# Side-chain swaps in an antibody Fv against a plant 14-3-3 protein

Target, a land plant 14-3-3 sequence (possibly a single domain): MKGDYHRYLAEFKTGAERKEAAESTLSAYKSAQDIATAELAPTHPIRLGLALNFSVFYYEILNSPDRACNLAKQAFDEAIAELDTLGEESYKDSTLIIFFIAVET

Starting Fv: VH: DVHLQESGPGLVKPSQSLSLTCYVTGYSGTARALWTWIRQFPGNKLEWMGYISSTGKTAYNPSLKNRISITRDTSKNQFFLKLNSVTAEDTASYYCAALISLGITSFAYWGQGTTLTVSS VL: QIVLTQSPAIMSASPGEKVTLTCSASSTVKLYLFYWYQQKPGSSPKLWIYSTSNLASGVPARFSGSGSGTSYSLTISSLEAEDGASYFCHQIGVYSQTFGGGTKLEIK

Predicted structure:
Amino acid sequence: MKGDYHRYLAEFKTGAERKEAAESTLSAYKSAQDIATAELAPTHPIRLGLALNFSVFYYEILNSPDRACNLAKQAFDEAIAELDTLGEESYKDSTLIIFFIAVET
Amino acid sequence: DVHLQESGPGLVKPSQSLSLTCYVTGYSGTARALWTWIRQFPGNKLEWMGYISSTGKTAYNPSLKNRISITRDTSKNQFFLKLNSVTAEDTASYYCAALISLGITSFAYWGQGTTLTVSS
Amino acid sequence: QIVLTQSPAIMSASPGEKVTLTCSASSTVKLYLFYWYQQKPGSSPKLWIYSTSNLASGVPARFSGSGSGTSYSLTISSLEAEDGASYFCHQIGVYSQTFGGGTKLEIK
């Protein structure tokens, strides 16, 4: 049953490739988060969008609901702190993203 | 590219529970999403029933709060509606929907709907 | 909970006319969390306009949306026969979402 053995090996490799892809994606998110935190304001739509997508990745792909929630809460708290010093009109473009982050906290 | 399909019974007796499944395809798992149940009554009025977020947070219409449950199985790309203690007033077309955001662009995908009749 | 009022429930217009549909909110709504849907008989609603003024994919350029605060509108600059449908407004909140009662646009 050589064909069955080769099929089993392919299924195992596919599982290993999925884990490797997830680890590569996690590394990319962490690098992007570091750059966004260093270069963009907490209310910037790119920084907020990244934080939310990273939170969803933790939940959907890594099955890590606590990390997903903590990341969303941190982004929300930082954004709200800056918004409290500025008017809502200054950050209208970020309103949709802040809404989705609020859902996750 | 996201597609949703409702599945469930077409007829339920009063006081029983309604259970519906939404099958989701074409979702990558990285976009912002609210996995939503909406119903449309005879006369075309729409009612938001509730959502479950990508991270499992729920919100429900206050009028349904003590009868409704929305859950999700991320491993199967499915989410579920349970509505307890149904009456004739729950007769409607039931839709699953996804409000998805990518960047500043929003997408709303609706299933084709399934009609539920509550009858003695 | 925010109530969205669309009035009248039925509106008639002829091809080529400019049509404006309105939606009033009982309290202020965020314009980026305000949406319009088109529904034809036998079909599910379709996203038509998102975040008050952005056309969904495939929506003709004759459609536009505007508004802020408690007053929102959908405008068709030159009505086409295919535009006959029901139109619903929708506001989104973290804890509650509501739809307007809809306006059925009939083509004369």

The site is almost entirely helical. It includes a hydrophobic stretch from L96 to V103, nonpolar residues such as L52, V56 and Y59, and charges at R7, E60, D84, K92 and E104.

HC and LC mark the binder's heavy and light chains, each numbered sequentially, and residues without a chain label belong to the target. All structures and binding outcomes here are computed, with nothing measured at the bench. The starting Fv is the current lead, and it has no reliably predicted pose.

## Design 1: HC T30A, L34A and S101R

Two CDR-H1 side chains shrink and CDR-H3 gains a positive charge, at positions whose contacts are unknown. Predicted affinity goes down. The pose remains uncertain, so there is no structural explanation.

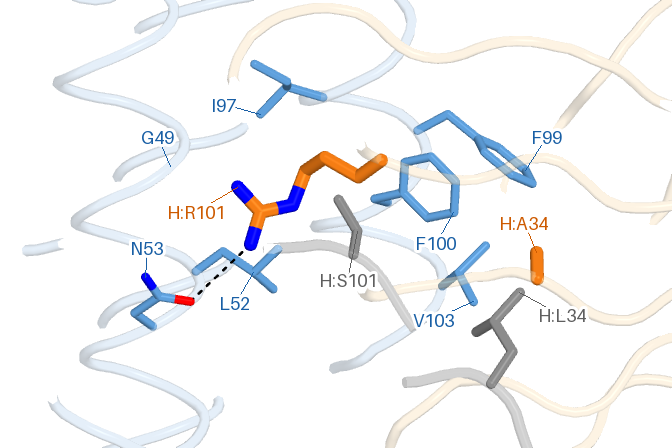
HC S101R and L34A near target I97, F99 and F100, with old side chains gray, new ones orange and target residues blue. Each close-up shows one of several predicted models, with close polar atoms joined by dashes; the text follows the consensus of the predictions, so the two can differ.

## Design 2: HC L34F and S101D

HC 34 turns aromatic and HC 101 acidic, again with no known contacts to lose. This Fv likely ranks below the current lead. It has no dependable pose either, and the two effects cannot be separated.

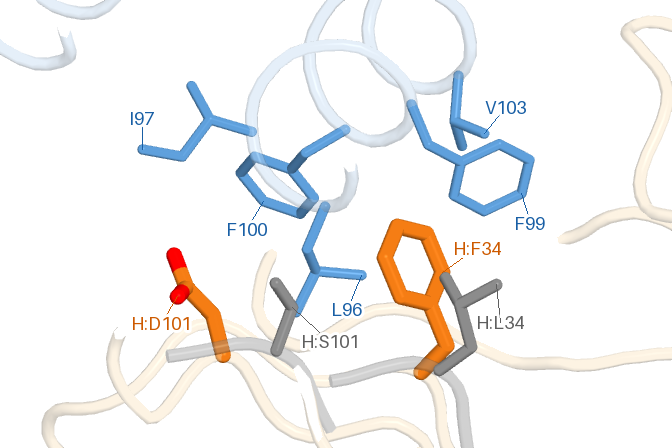
HC L34F and S101D near target L96, F99 and F100, with the old binder overlaid on the new pose.

## Design 3: HC R32I

A CDR-H1 arginine with no assigned partner becomes a branched hydrophobe. The swap has essentially no predicted effect on binding. With neither version docked convincingly, this says little about the position, and the arginine stays.

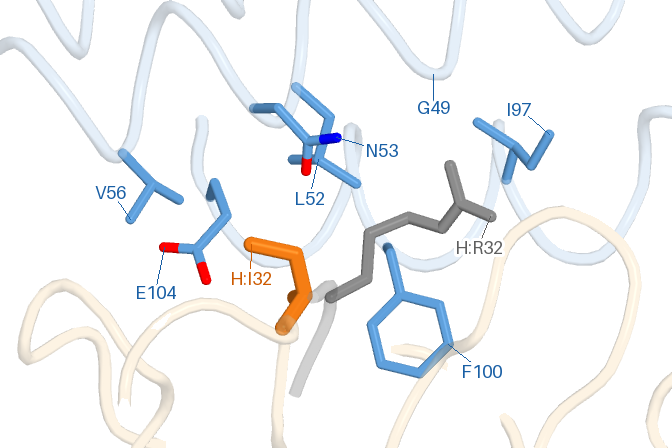
HC R32I near target L52, N53 and V56.

## Design 4: HC L34F, HC I104L and LC I92A

The phenylalanine returns, alongside a leucine in CDR-H3 and a smaller side chain in CDR-L3. None of the old residues has a known contact. The binding outlook is likely negative, and the placement is too uncertain to say why.

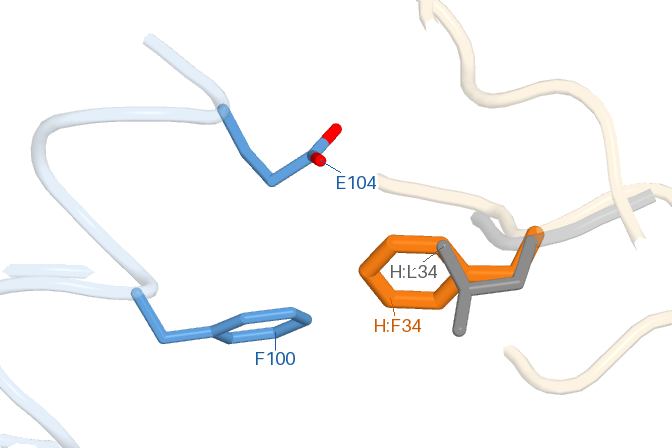
HC L34F near target F100 and E104, with the old binder overlaid on the new pose.

## Design 5: HC R32K and K57L

CDR-H1 keeps its charge while CDR-H2 trades one for a hydrophobe, both at positions with unresolved contacts. The affinity prediction falls. No clear docking emerges to implicate either swap.

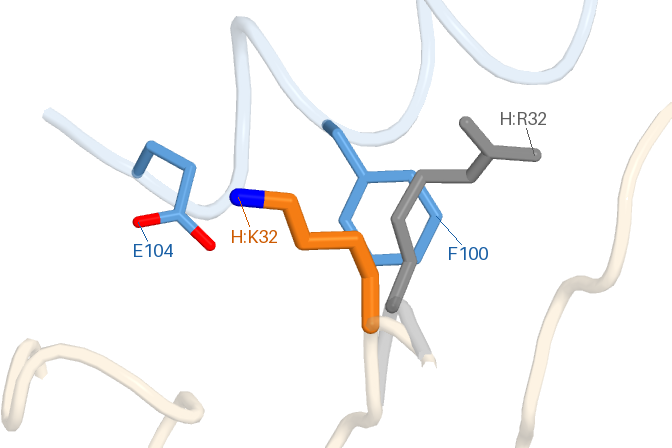
HC R32K near target F100 and E104, with the old binder overlaid on the new pose.

## Design 6: HC G29Y, HC S101T and LC Y35H

A CDR-H1 glycine gains a ring, a CDR-H3 serine gains a methyl, and a CDR-L1 tyrosine becomes histidine. Their original partners are unknown. The combination is expected to trail the current lead, again without an interpretable interface.

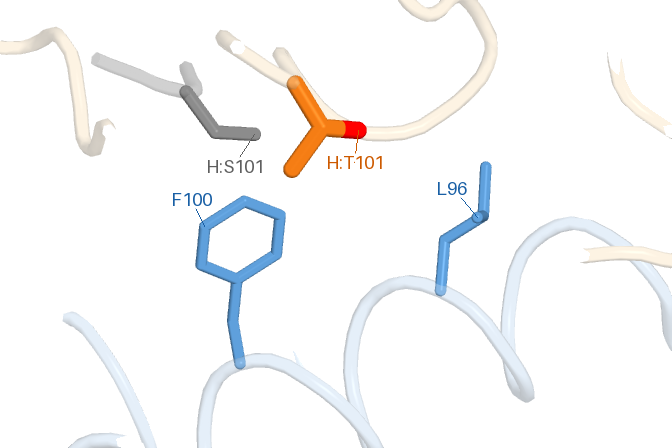
HC S101T near target L96 and F100.

## Design 7: HC L34G

This removes a CDR-H1 side chain whose contacts are still undefined. On its own, the swap impairs predicted binding. The pose is unsettled, but alanine and phenylalanine here also appear in designs that rank lower, so leucine may suit the position.

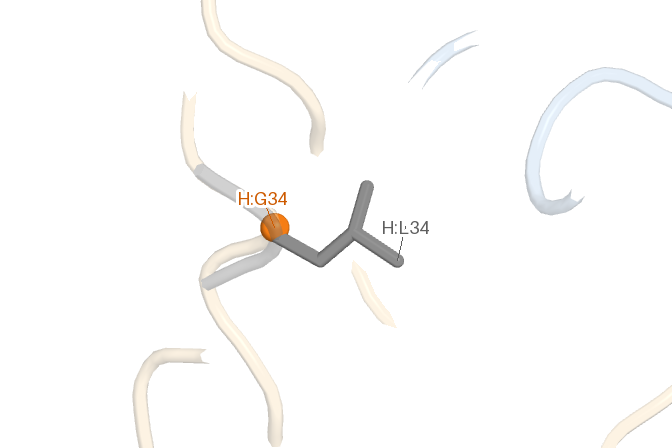
HC L34G, with the old binder overlaid on the new pose and no target residue close enough to draw.

## Design 8: HC S53G, HC S54T and LC K30L

Two CDR-H2 serines change and CDR-L1 loses a lysine, none with an established partner. The computed outlook is unfavorable, for reasons the unreliable pose cannot reveal. The starting Fv remains the current lead.

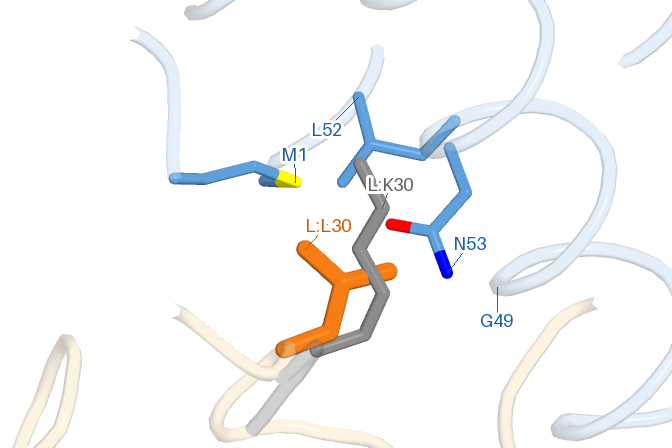
LC K30L near target G49, L52 and N53, with the old binder overlaid on the new pose.

## Design 9: HC I100L and S101L

Neighboring CDR-H3 residues, neither with known contacts, both become leucine. Predicted affinity goes up, and this becomes the current lead.

There is now a pose to read. HC L101 nestles against L96, I97 and F100, while HC L100 only grazes F100. A leucine plausibly anchors this greasy patch in a way that serine, threonine, arginine and aspartate cannot, although no design tests it alone.

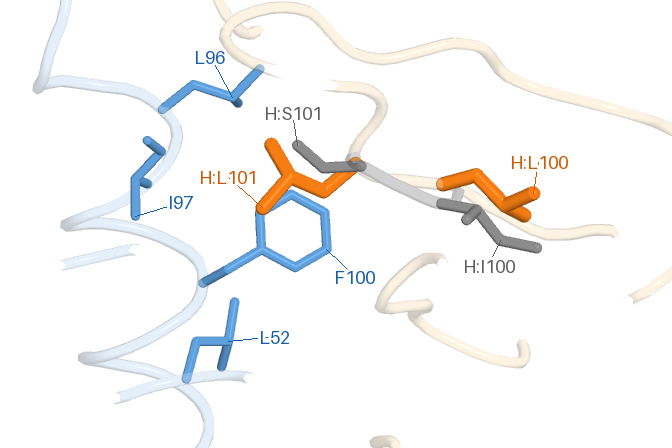
HC S101L and I100L near target L96, I97 and F100.

## Design 10: HC A33P, HC T55L and LC Y95S

HC A33 in CDR-H1 brushes F100, and LC Y95 in CDR-L3 has no persistent contact. HC T55 in CDR-H2 rests against V56, Y59 and E104, making side-chain and backbone hydrogen bonds with E104. The new Fv likely ranks far above the current lead, and all three swaps carry forward.

HC L55 gives up the side-chain hydrogen bond but keeps the backbone bond and the packing, and also reaches S55, A68 and C69. Filling this largely nonpolar recess is a plausible explanation. HC P33 still just brushes F100 and LC S95 stays clear of the target, but either could contribute through loop shape.

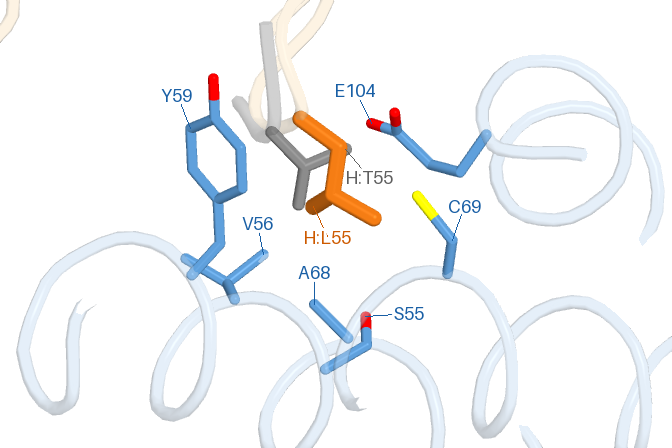
HC T55L among target S55, V56, Y59, A68, C69 and E104.

## Design 11: HC R32L

HC R32 now lies against L52, V56 and F100 and hydrogen bonds to N53. Introducing leucine weakens predicted binding, so the arginine stays.

HC L32 retains L52 and F100 but loses V56 and the hydrogen bond. Arginine's length and polar tip probably matter in this pose. The neutral isoleucine result came before there was a settled interface to disturb.

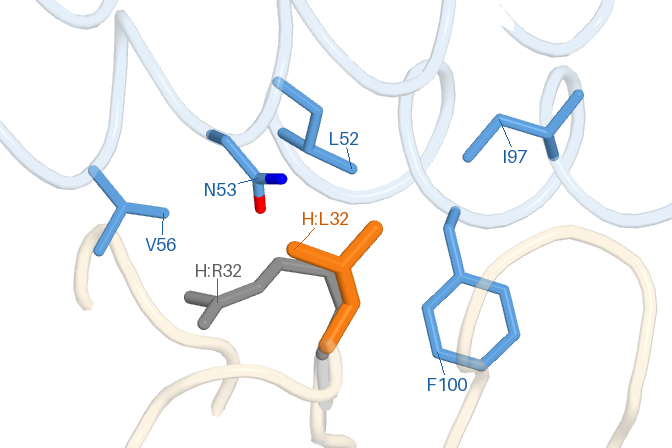
HC R32L near target L52, N53, V56 and F100.

## Design 12: LC V29S

This CDR-L1 valine makes no lasting contact with the target. With serine, the binding outlook is likely positive, and the design becomes the current lead.

The serine makes no lasting contact either. Elsewhere, LC K30 gains a backbone hydrogen bond to Y91, HC I104 meets D93, and HC S106 meets L96. Packing is lost between HC R32 and F100, HC L55 and S55, and LC Y32 and K92. The benefit looks indirect, perhaps from the loop settling differently.

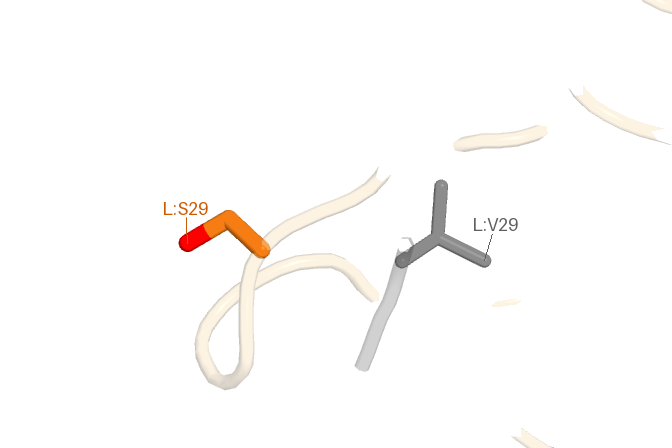
LC V29S, with the old binder overlaid on the new pose and no target residue close enough to draw.

## Design 13: HC Y51I, HC S54A and LC Y50Q

In CDR-H2, HC Y51 leans on V103 and HC S54 has a backbone hydrogen bond to E104. Framework residue LC Y50 covers L96. Predicted affinity drops sharply, and the swaps are discarded.

HC A54 keeps the backbone bond, but HC I51 hardly reaches V103 and LC Q50 lets go of L96. The HC R72 salt bridge to E60, HC K57 packing on V103 and the LC N54 hydrogen bond to K92 also disappear. New contacts with F100, Y59 and I98 apparently do not compensate. Losing aromatic cover over the hydrophobic helix is a likely cause, though no swap is isolated.

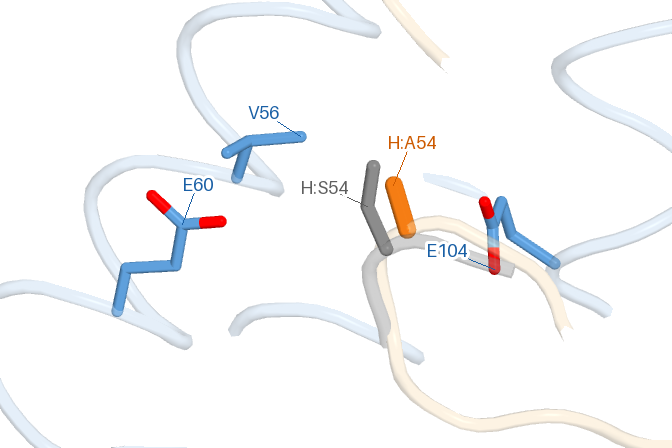
HC S54A near target V56, E60 and E104.

## Design 14: HC G29W

This CDR-H1 glycine makes a backbone hydrogen bond to R7. With tryptophan, the Fv is expected to rank far below the current lead.

The ring packs against V56, but the R7 bond is gone and HC K57 leaves V103. The loop may need glycine's small size or backbone freedom, which would also fit the earlier design with tyrosine here.

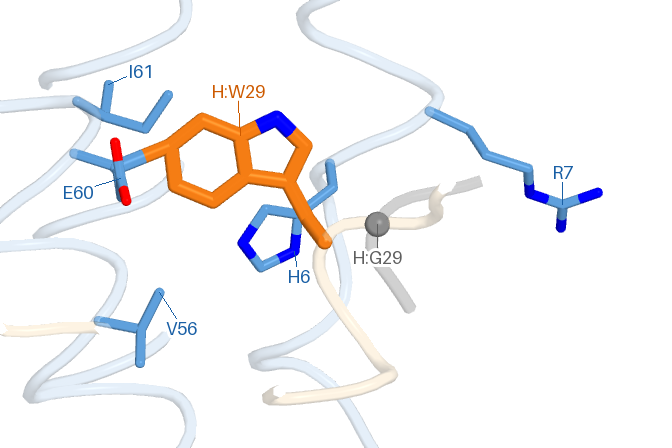
HC G29W near target R7, V56 and E60.

## Design 15: LC L33D and S51D

LC L33 in CDR-L1 sits against T95, L96 and F99, and LC S51 in CDR-L2 touches K92. The two aspartates severely impair predicted binding.

The Fv no longer has a trustworthy pose. An acid beside K92 looks reasonable, but burying another against L96 and F99 would be costly and may be the main problem.

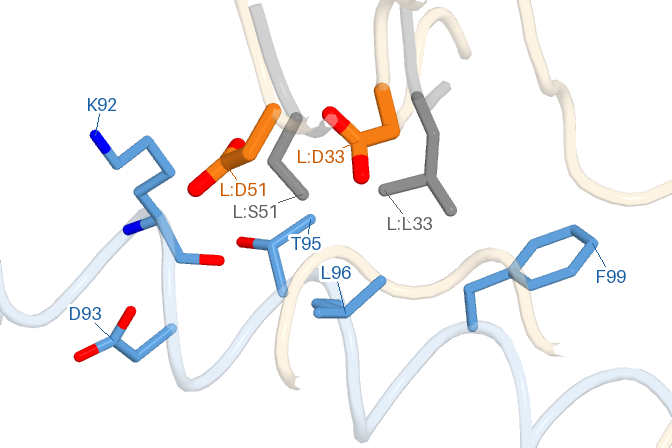
LC L33D and S51D near target K92, L96 and F99, with the variant overlaid on the earlier design's pose.

## Design 16: HC S53Y, LC K30V and LC S51Y

HC S53 hydrogen bonds to E104, and LC S51 touches K92. LC K30 has a salt bridge to D84 as well as its backbone bond to Y91. The predicted outlook is strongly negative.

The pose again becomes unreliable. Valine cannot make the salt bridge, and tyrosines may crowd spaces that fit serine, but these effects cannot be untangled.

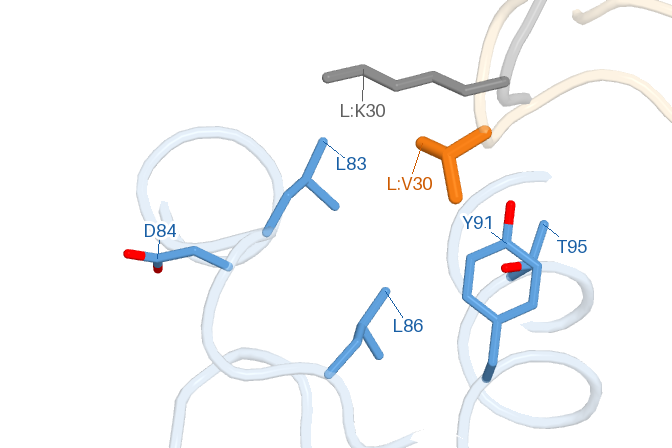
LC K30V near target D84, Y91 and T95.

## Design 17: HC T105S

This CDR-H3 threonine only skims L96. Predicted affinity is flat, so the current lead stands. Serine makes the same glancing contact, suggesting that the methyl group contributes little.

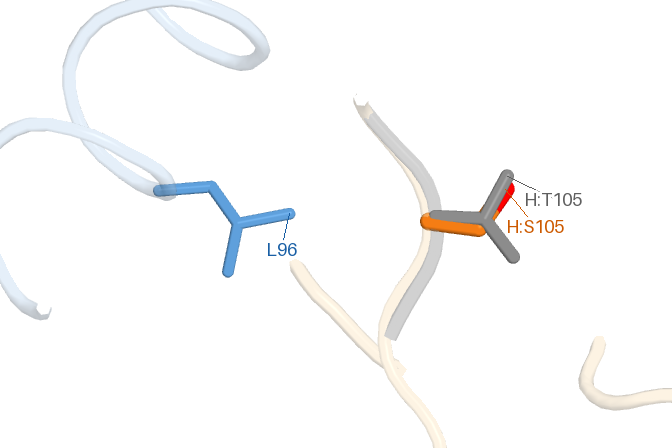
HC T105S beside target L96.

## Design 18: HC L99I and LC I92T

HC L99 in CDR-H3 presses against F100, and LC I92 in CDR-L3 against F99. The variant likely ranks alongside the current lead and is not carried forward.

LC T92 still packs against F99, while HC I99 hardly meets F100. The HC K57 contact with V103 and the HC R72 salt bridge to E60 are lost too. Their loss alone therefore probably does not explain the drops in designs 13 and 14.

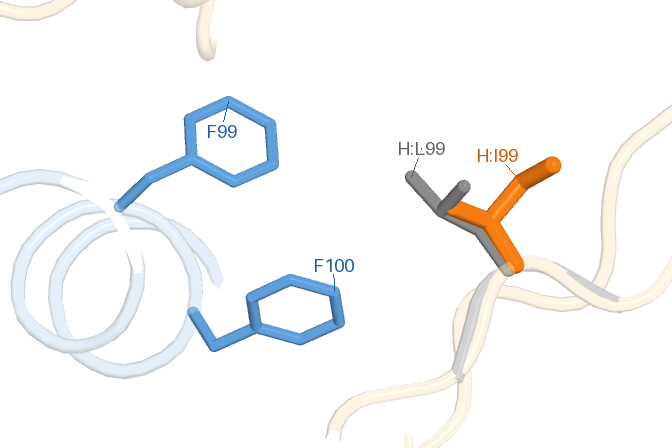
HC L99I near target F99 and F100.

## The overall best design

Design 12 is the best, with a confidently modelled interface and far better predicted binding than the start. It carries HC A33P, T55L, I100L and S101L, plus LC V29S and Y95S.

Final Fv: VH: DVHLQESGPGLVKPSQSLSLTCYVTGYSGTARPLWTWIRQFPGNKLEWMGYISSLGKTAYNPSLKNRISITRDTSKNQFFLKLNSVTAEDTASYYCAALLLLGITSFAYWGQGTTLTVSS VL: QIVLTQSPAIMSASPGEKVTLTCSASSTSKLYLFYWYQQKPGSSPKLWIYSTSNLASGVPARFSGSGSGTSYSLTISSLEAEDGASYFCHQIGVSSQTFGGGTKLEIK

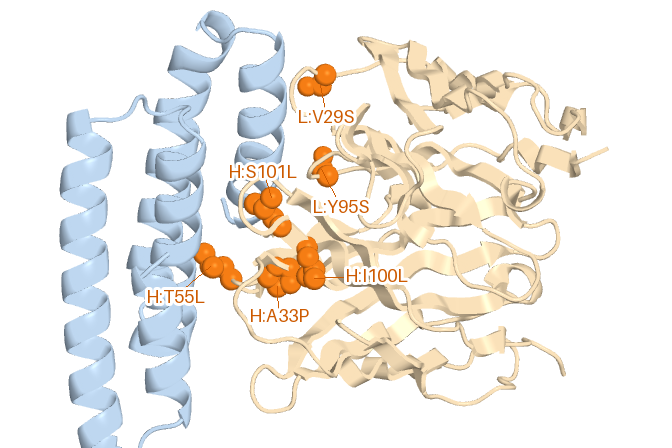
The whole final complex, with the target pale blue, the binder pale orange and side chains that differ from the start as orange spheres.

## What this target wants from a binder

The predictions favor nonpolar cover along the helix from L96 to V103. HC L101 meets L96, I97 and F100, with support from HC L34, HC Y51, LC L33 and LC Y50. They also favor a leucine-sized hydrophobe at HC 55, reaching V56, Y59, A68 and C69. Much of this evidence comes from combined swaps, so individual contributions remain inferences.

Around that core, the modelled interface favors specific polar partners. HC R32 bonds to N53 despite the nearby like charge of R7, and HC G29 offers R7 its backbone. Small CDR-H2 serines meet E104, LC K30 pairs with D84, and LC S53 and N54 bond to K92. Serine is preferred to valine at LC 29, apparently indirectly, while HC 99, HC 105 and LC 92 tolerate the modest changes tried.

The predictions argue against bulk at HC 29, stripping the side chain from HC 34, and leucine at HC 32. Less directly, they also disfavor charges against the hydrophobic helix, removing the tyrosines that cover it, and large rings in place of the contacting serines.